# A nanobody against a DUF1801 domain-containing protein

The target is a DUF1801 domain-containing protein from the Bacteroidota/Chlorobiota group.

Target sequence: MPLSKRMPAAARQLESKRTGTFDDLLRQRPPELQEIALRLRALVWAAFPKSQETIWPTGWRMALYKEHAETCGIQVNNGYCNLYFMRGAELPDPDGLLVGTGKKIRHVKVRSIEELEQLSPLLKKLLRQAKKLAKGKEG

Starting nanobody, numbered sequentially rather than by an antibody scheme: EVQLVESGGGLVQPGGSLRLSCAASGGISGLDVIGWFRQAPGKEREFVAAIQFFFEKTAYADSVKGRFTISADNSKNTAYLQMNSLKPEDTAVYYCAKLENGEFTDWGQGTLVTVSS

Predicted starting complex, target first:
């Protein structure tokens, strides 16, 4: 007997489809947002080349990257992409790029290729610091 | 595929508290959902609470709202169920499971909670 009808109604709002590819995040997005997402992905891969990528193409519209623990994520929204840092509250942020009100998670919002080009050196620094946090946790 | 291991069950007096843990190994992402269920003798397994790790969105069964709190530590791949104001009717084996494609799977072996004077 299938267990799908046993999904509690209270938990239904938490469901998200996990299966997909990075291309599914880009589907039906303007070319500029696709380029931003792809460039952010390249920056993440440069810092975390061995990370496992998990794609959530609907609902959250995110790619998450895990190297030992989850480190960062890319969310493709309407009109912008977010680069999320799972331990963002612990990162040095002298330029004030990180936003968010949660205890741990922060993000940087990118709205155009021009903005991405200006931010790219700073994003590389943030990603290197995120890598150091991940390594220090494992010792 | 993930392995889930429950712990923290035991014997407690009515009105007491217990904290259950659900530790996950491998295969779990921050957007995954872990749920707690319980099964009392002679009854069907029933939903208790669920949490999505990344944004910490939660859901609760009406029978436990206000008494139980679910939480998560994404860095340890562990979900917690804090159970306060325990009643004899909370006596059950508690299980955790992972939500995947509309269905809870990867059930742990369970941890027994007994609420008795």
């Amino acid at each position: 007997m299938p267990l799908s009808k046993r999904m509690p109604a209270a938990a239904r709002q938490l469901e998200s489809k996990r299966t997909g590819t990075f291309d599914d995040l880009l589907r039906q997005r303007p070319p500029e947002l696709q380029e931003i997402a792809l460039r952010l992905r390249a920056l993440v891969w440069a810092a975390f080349p061995k990370s496992q990528e998990t794609i959530w193409p609907t609902g959250w519209r995110m790619a998450l990257y895990k190297e030992h623990a989850e480190t960062c994520g890319i969310q493709v929204n309407n009109g912008y992409c977010n680069l999320y840092f799972m331990r963002g509250a612990e990162l040095p942020d002298p330029d004030g790029l990180l936003v968010g009100t949660g205890k741990k998670i922060r993000h940087v919002k990118v709205r155009s290729i021009e903005e991405l080009e200006q931010l790219s050196p700073l994003l590389k620094k943030l990603l290197r610091q995120a890598k150091k946090l991940a390594k220090g946790k494992e010792g | 595929e993930v392995q889930l291991v429950e712990s923290g069950g035991g014997l407690v007096q009515p009105g007491g508290s217990l904290r259950l843990s659900c530790a996950a190994s491998g295969g779990i992402s921050g957007l995954d959902v872990i749920g707690w269920f319980r099964q009392a003798p002679g009854k069907e397994r029933e939903f208790v609470a669920a949490i999505q790790f990344f944004f910490e969105k939660t859901a609760y069964a009406d029978s436990v709202k206000g008494r139980f709190t679910i939480s998560a530590d994404n860095s340890k791949n562990t979900a917690y169920l804090q159970m306060n104001s325990l009643k004899p009717e909370d006596t059950a084996v508690y299980y955790c499971a992972k939500l995947e494609n509309g269905e809870f799977t990867d059930w742990g072996q369970g941890t027994l909670v007994t609420v008795s004077s």

All structures here are computer models, and every effect on binding is predicted from them rather than measured.

## 1. N101H

The calculation is indifferent to N101H in the binder's CDR3. The asparagine only grazes target E15, while the histidine forms a backbone hydrogen bond to it. Elsewhere, binder S29 loses contact with target T54, and binder N77 loses its hydrogen bond to target K66. Gains and losses may cancel, and the starting sequence remains the working design.

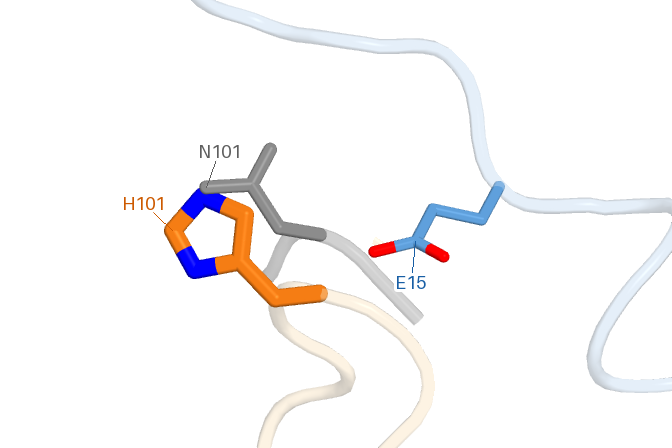
N101H beside target E15, with the old side chain in gray, the new one in orange and the target in blue. Only one of the repeated predictions is pictured each time, with dashes for its possible hydrogen bonds; the text follows the consensus of the predictions, so the two can differ.

## 2. L31G + E56L

L31G + E56L is disfavored by the calculation. Binder L31, in CDR1, rests against a hydrophobic patch of target W56, W60, M62 and L64, whereas E56 in CDR2 has no steady partner. The mutant cannot be placed reliably, but glycine has no side chain to cover that patch, which is the likelier cost.

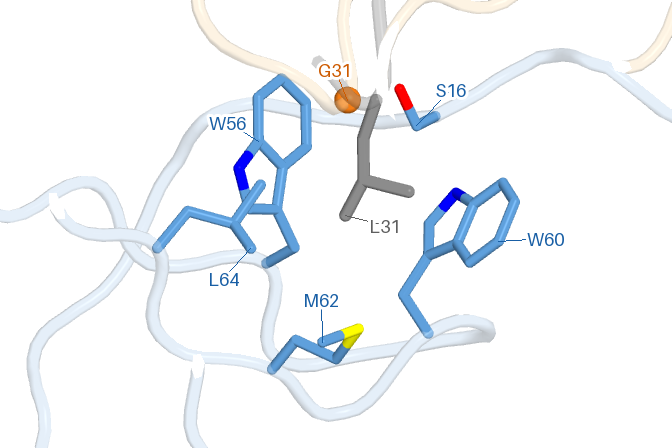
L31G with target W56, W60, M62 and L64.

## 3. F55G + G102K + E103R

The calculation disfavors F55G + G102K + E103R. In the working design, CDR2 residue F55 lies against target W60 and M62. In CDR3, G102 makes a backbone hydrogen bond to target E15, and E103 has no lasting contact. No dependable pose emerges, so the lost aromatic ring, reduced backbone freedom and added positive charge all remain possible causes.

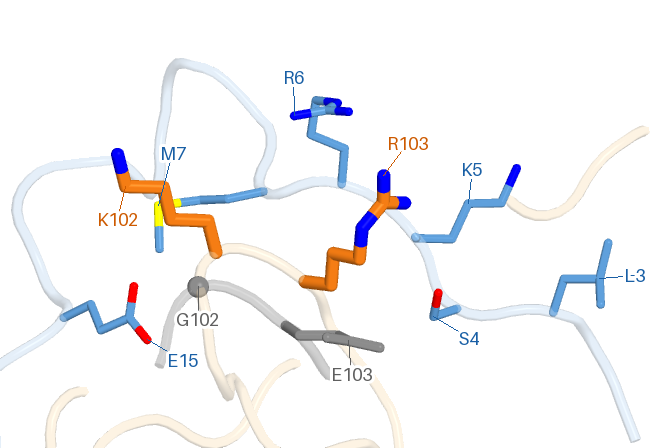
G102K + E103R with target L3, S4, K5, R6, M7 and E15.

## 4. L31S + F55L

The pair L31S + F55L is disfavored. Both original binder residues touch target W60 and M62, one from CDR1 and the other from CDR2. Serine is small and polar, and leucine lacks phenylalanine's flat face, so either could cover this nonpolar surface less well. The mutant's own contacts are uncertain.

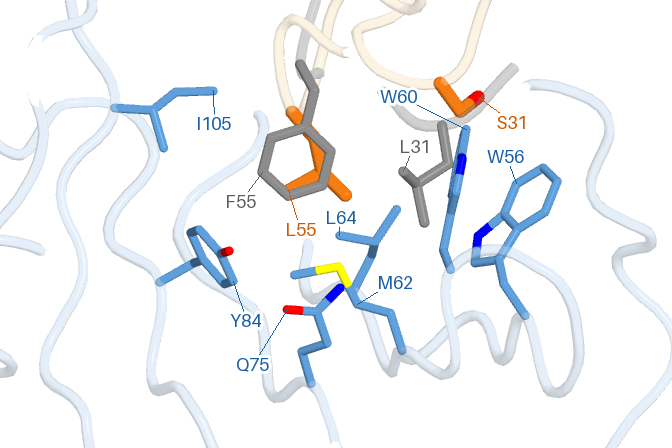
L31S + F55L among target W56, W60, M62, L64 and Y84.

## 5. I28P + L31I

With I28P + L31I, both in CDR1, the mutant is disfavored. Binder I28 makes a backbone hydrogen bond to target K66, which proline could disturb by constraining the loop. Isoleucine keeps position 31 hydrophobic but branches nearer the backbone, and may fit target W56 and W60 differently. The model settles on no convincing arrangement, and the two effects cannot be separated.

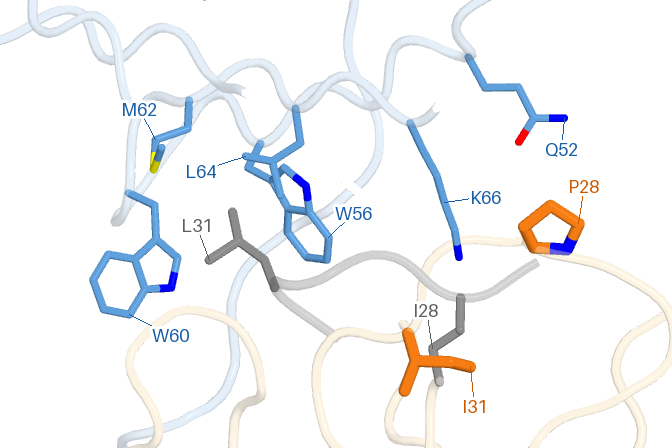
I28P + L31I laid onto the working design's pose, with target W56, W60, M62, L64 and K66.

## 6. S29T + E56Q + N101H

S29T + E56Q + N101H is disfavored by the calculation. Binder S29, in CDR1, touches target T54 and W56 and hydrogen-bonds to target E70, so threonine's extra methyl group may crowd the site. Binder E56 has no steady contact and N101H alone is neutral, which points toward S29T, although there is no trustworthy pose to confirm it.

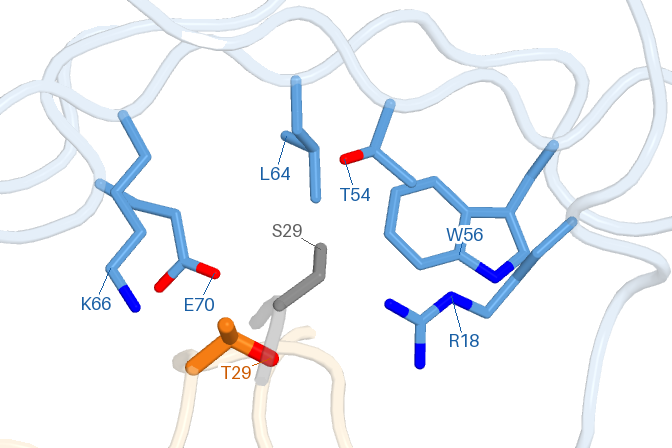
S29T with target T54, W56, K66 and E70.

## 7. E56G + E103Q

E56G + E103Q is neither favored nor disfavored. Neither binder glutamate, in CDR2 or CDR3, engages the target consistently. The mutant's placement is unresolved, but the result suggests that these two charges matter little here. The working design stays as it is.

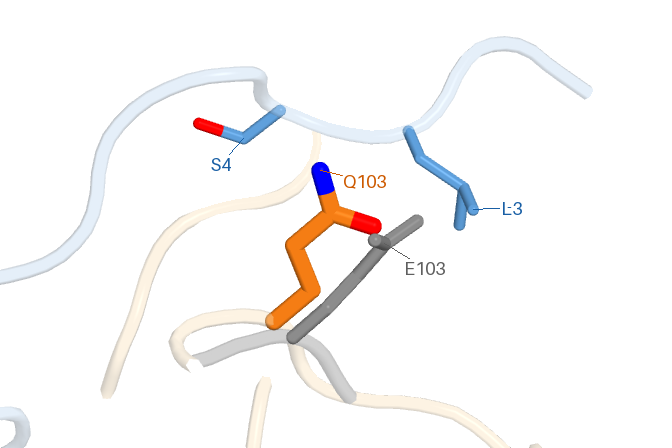
E103Q near target L3 and S4.

## 8. F55P

The calculation disfavors the single change F55P. It removes the binder ring that meets target W60 and M62, and it restricts the CDR2 backbone. Position 55 evidently matters, but without a reliable structure the cost could be lost packing, a distorted loop or both.

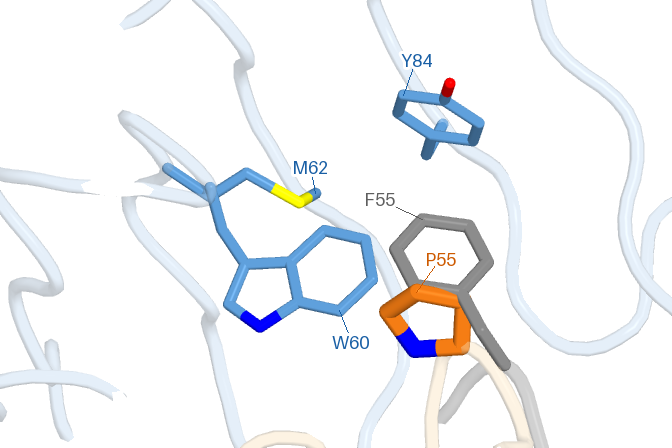
F55P laid onto the working design's pose, with target W60, M62 and Y84.

## 9. L31R + G102Q

L31R + G102Q comes out disfavored. Arginine would bring a charge to the spot where binder L31 meets target W56, W60, M62 and L64, and burying a charge among nonpolar groups is generally costly. Glutamine might also disturb the backbone bond from binder G102 to target E15. Both ideas rest on the old contacts, since the new ones are undetermined.

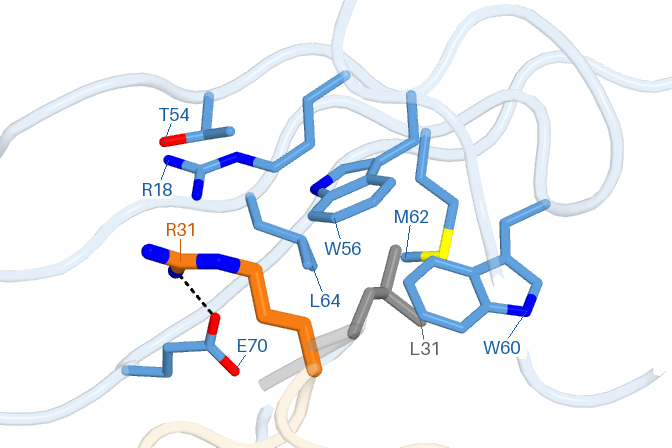
L31R with target W56, W60, M62, L64 and E70.

## 10. F55A

On its own, F55A is disfavored. Alanine trims the binder's side chain to a methyl group without imposing proline's backbone constraint. Although the mutant has no secure pose, the simplest reading of both single changes is that target W60 and M62 need a large nonpolar partner here.

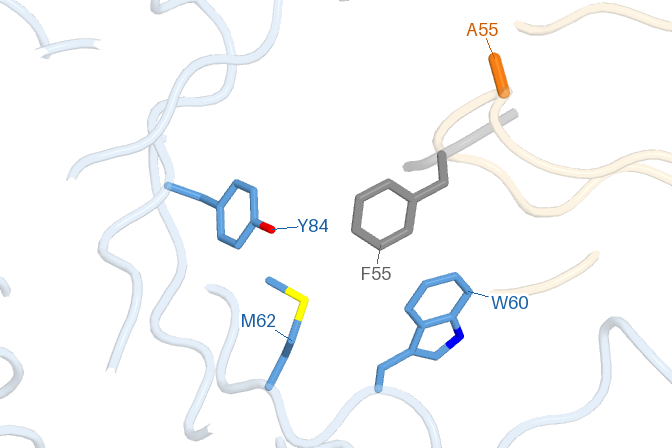
F55A laid onto the working design's pose, beside target W60, M62 and Y84.

## 11. L31P + I51V + E56R

The calculation disfavors L31P + I51V + E56R. In the binder's CDR2, I51 only brushes target L14 and E56 has no regular partner. Binder L31 has the most to lose, because proline is unlikely to reach across the patch around target W56 and W60 as leucine does. The mutant's geometry is too uncertain to check this.

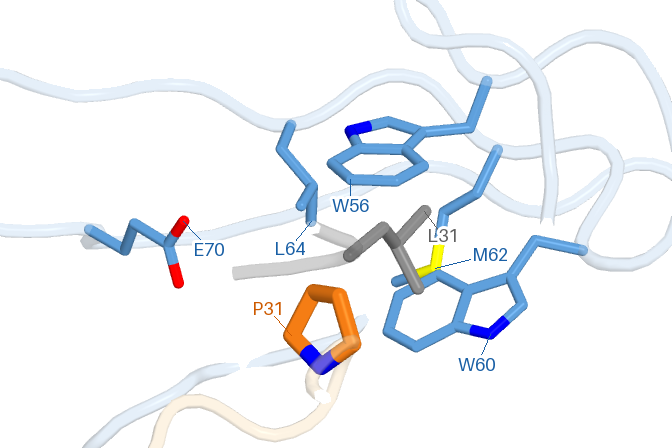
L31P with target W56, W60, M62, L64 and E70.

## 12. E100D + F104H

The calculation favors E100D + F104H, and this CDR3 pair enters the working design. Binder E100 has no steady contact, whereas the shorter D100 makes a backbone hydrogen bond to target E15. Binder H104 gives up the contact that phenylalanine has with target M7.

Other contacts adjust as well. Binder F47 gains target M7, binder F54 gains target T71, and binder F55 gains target I105. Meanwhile, binder G30 loses its backbone bond to target E70, and binder Q52 leaves target W60. The benefit may come from this broader resettling, and neither change can be credited alone.

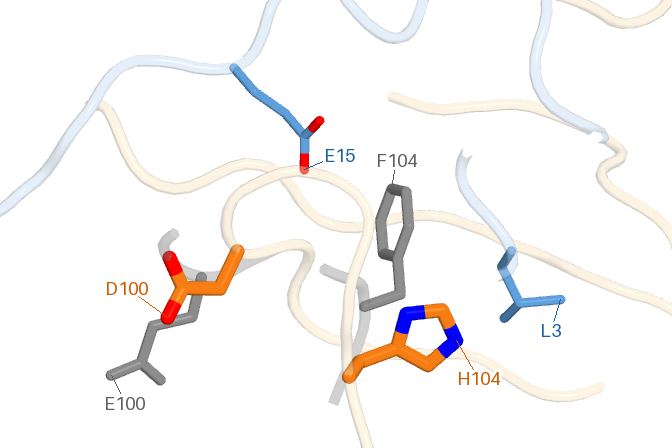
E100D + F104H with target L3 and E15, the old binder laid onto the new pose.

## 13. L31T + E103R

L31T + E103R is strongly disfavored against the new working design. Binder L31 still lies on target W56, W60, M62 and L64, while binder E103 still lacks a stable partner. The shorter, more polar threonine probably serves that patch poorly. No reliable pose is available, however, and the arginine may share the blame.

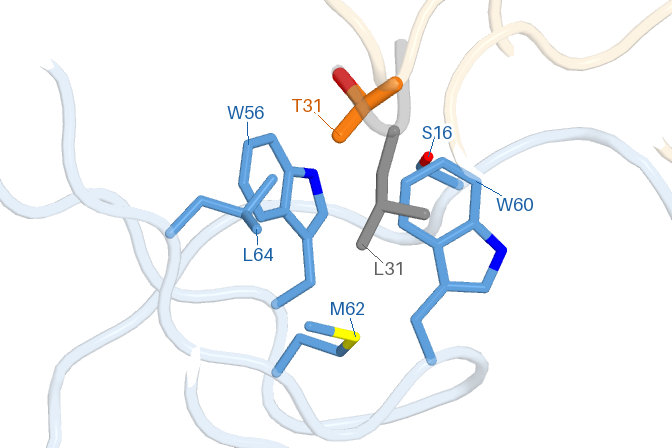
L31T with target S16, W56, W60, M62 and L64.

## 14. L31M + L99Y + H104F

L31M + L99Y + H104F is strongly favored and becomes the working design. Binder M31 keeps target W56, W60 and M62 but lets go of L64. Methionine is nonpolar, unbranched and flexible, so it may adapt to the tryptophan rings in a way the other replacements cannot.

In CDR3, Y99 retains leucine's contacts with target M7 and E15 and adds a hydrogen bond to the backbone of target S16. Tyrosine offers both a packing surface and a polar tip for such a mixed site. The restored binder F104 lies along target K5, R6, M7 and P8, with a hydrogen bond between its backbone and that of K5, where histidine has no steady contact.

The whole pose shifts. Binder S29 and G30 regain hydrogen bonds to target E70, and framework residue F37 moves from target L3 to P8. Binder I28 loses its bond to target K66, and binder D32 its salt bridge to target R18. Closer engagement of the target's N-terminal stretch plausibly outweighs these losses, but the gain belongs to the three changes together.

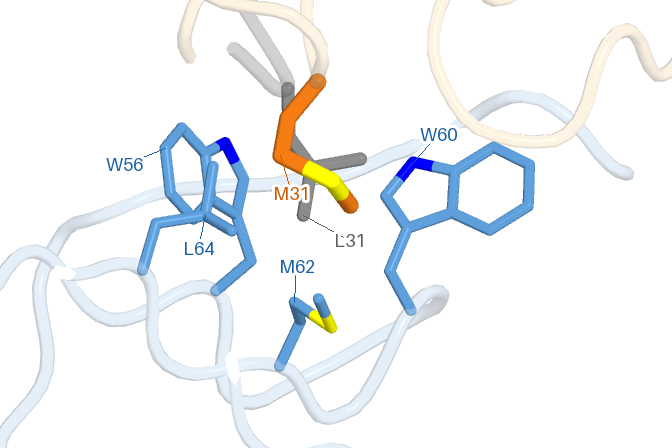
L31M with target W56, W60, M62 and L64.

## 15. F54I

F54I, in CDR2, is disfavored by the calculation. The binder's phenylalanine spans target M62, Y84, M86 and I105. Isoleucine keeps only M86 of these and touches target E70, a poor match for a hydrocarbon. Binder K57 also loses target Q13 and L14, and binder T58 its backbone bond to Q13. New contacts from binder F55 to target I105 and from binder Y99 to target E15 apparently cannot make up for the broad ring.

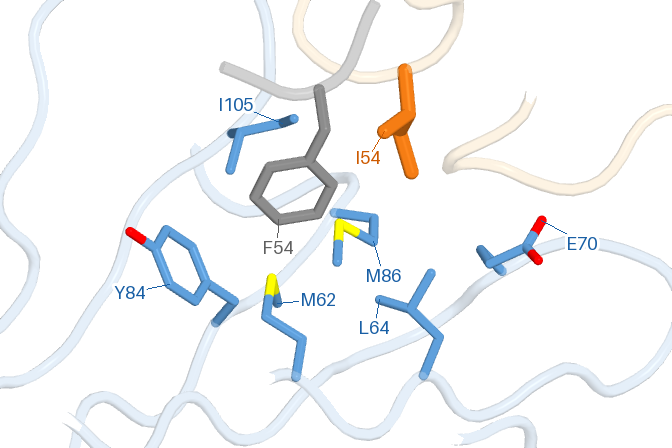
F54I among target M62, E70, Y84, M86 and I105.

## 16. G30Q

The CDR1 change G30Q is favored and is carried into the working design. Glycine and glutamine make the same backbone hydrogen bond to target E70, and no new contact appears, so the contacts do not explain the gain. One possibility is that replacing glycine steadies the loop.

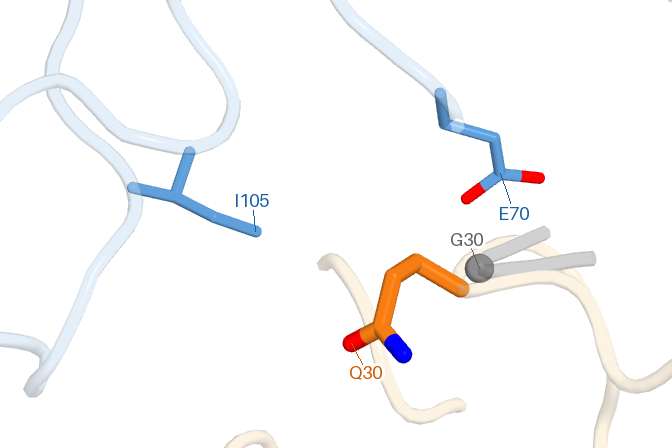
G30Q with target E70 and I105.

## 17. K57T + G102Q

The calculation strongly disfavors K57T + G102Q. In CDR2, threonine trades lysine's contact with target W60 for one with target L14. In CDR3, G102 makes a backbone-to-backbone hydrogen bond with target S16, whereas Q102 merely skims target K5 and R6.

Nearby, binder Y99 loses both its contact with target E15 and its bond to target S16, and binder D100 parts from target R18. This cluster of losses suggests that glycine permits the loop shape needed to follow the target backbone, although K57T may contribute too.

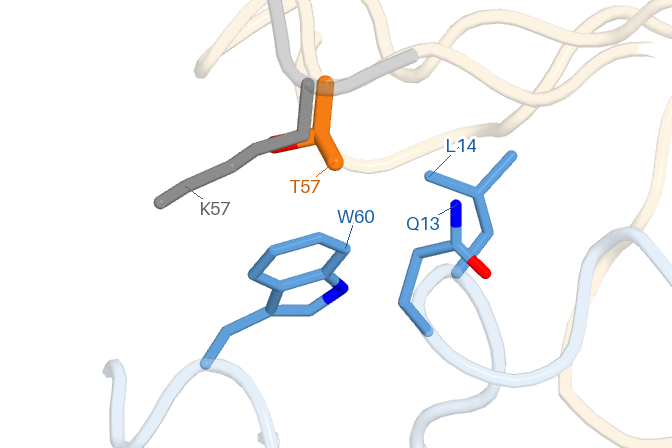
K57T with target Q13, L14 and W60.

## What the predictions favor

The best design is mutant 16, which carries G30Q + L31M + L99Y + E100D and is strongly favored over the start. Its interface is predicted with confidence.

Final sequence: EVQLVESGGGLVQPGGSLRLSCAASGGISQMDVIGWFRQAPGKEREFVAAIQFFFEKTAYADSVKGRFTISADNSKNTAYLQMNSLKPEDTAVYYCAKYDNGEFTDWGQGTLVTVSS

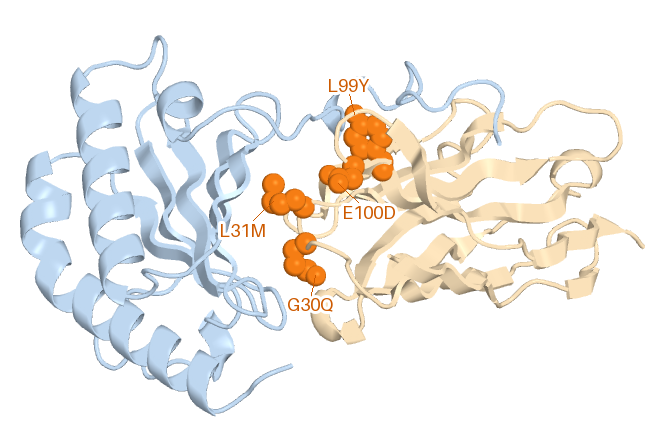
The final complex, with the target in pale blue, the binder in pale orange and the side chains that differ from the start as orange spheres.

The predictions favor sizeable nonpolar side chains over the target's hydrophobic surface. Binder M31 covers target W56, W60 and M62, binder F54 covers target M62, Y84, M86 and I105, and binder F55 meets target W60, Q75 and Y84. Single changes support keeping both aromatic rings. The preference for methionine or leucine at 31 is inferred only from combined changes. Next to it, glutamine is favored over glycine at 30, and serine at 29 supplies a hydrogen bond to target E70.

Along the target's N-terminal stretch, the favored design combines packing with backbone hydrogen bonds. Binder Y99 and F104 both rest on target M7, binder G102 pairs with target S16, and binder D100 forms a salt bridge with target R18. Framework residues F37 and F47 cover target P8.

The calculation argues against removing the rings at binder positions 54 and 55 and, less directly, against small, polar, charged or beta-branched residues or proline at 31. Every mutant that replaces binder G102 is also disfavored, though that change is never tested alone. The predicted preference is for a binder that keeps the hydrophobic surface covered and leaves CDR3 free to follow the target's backbone.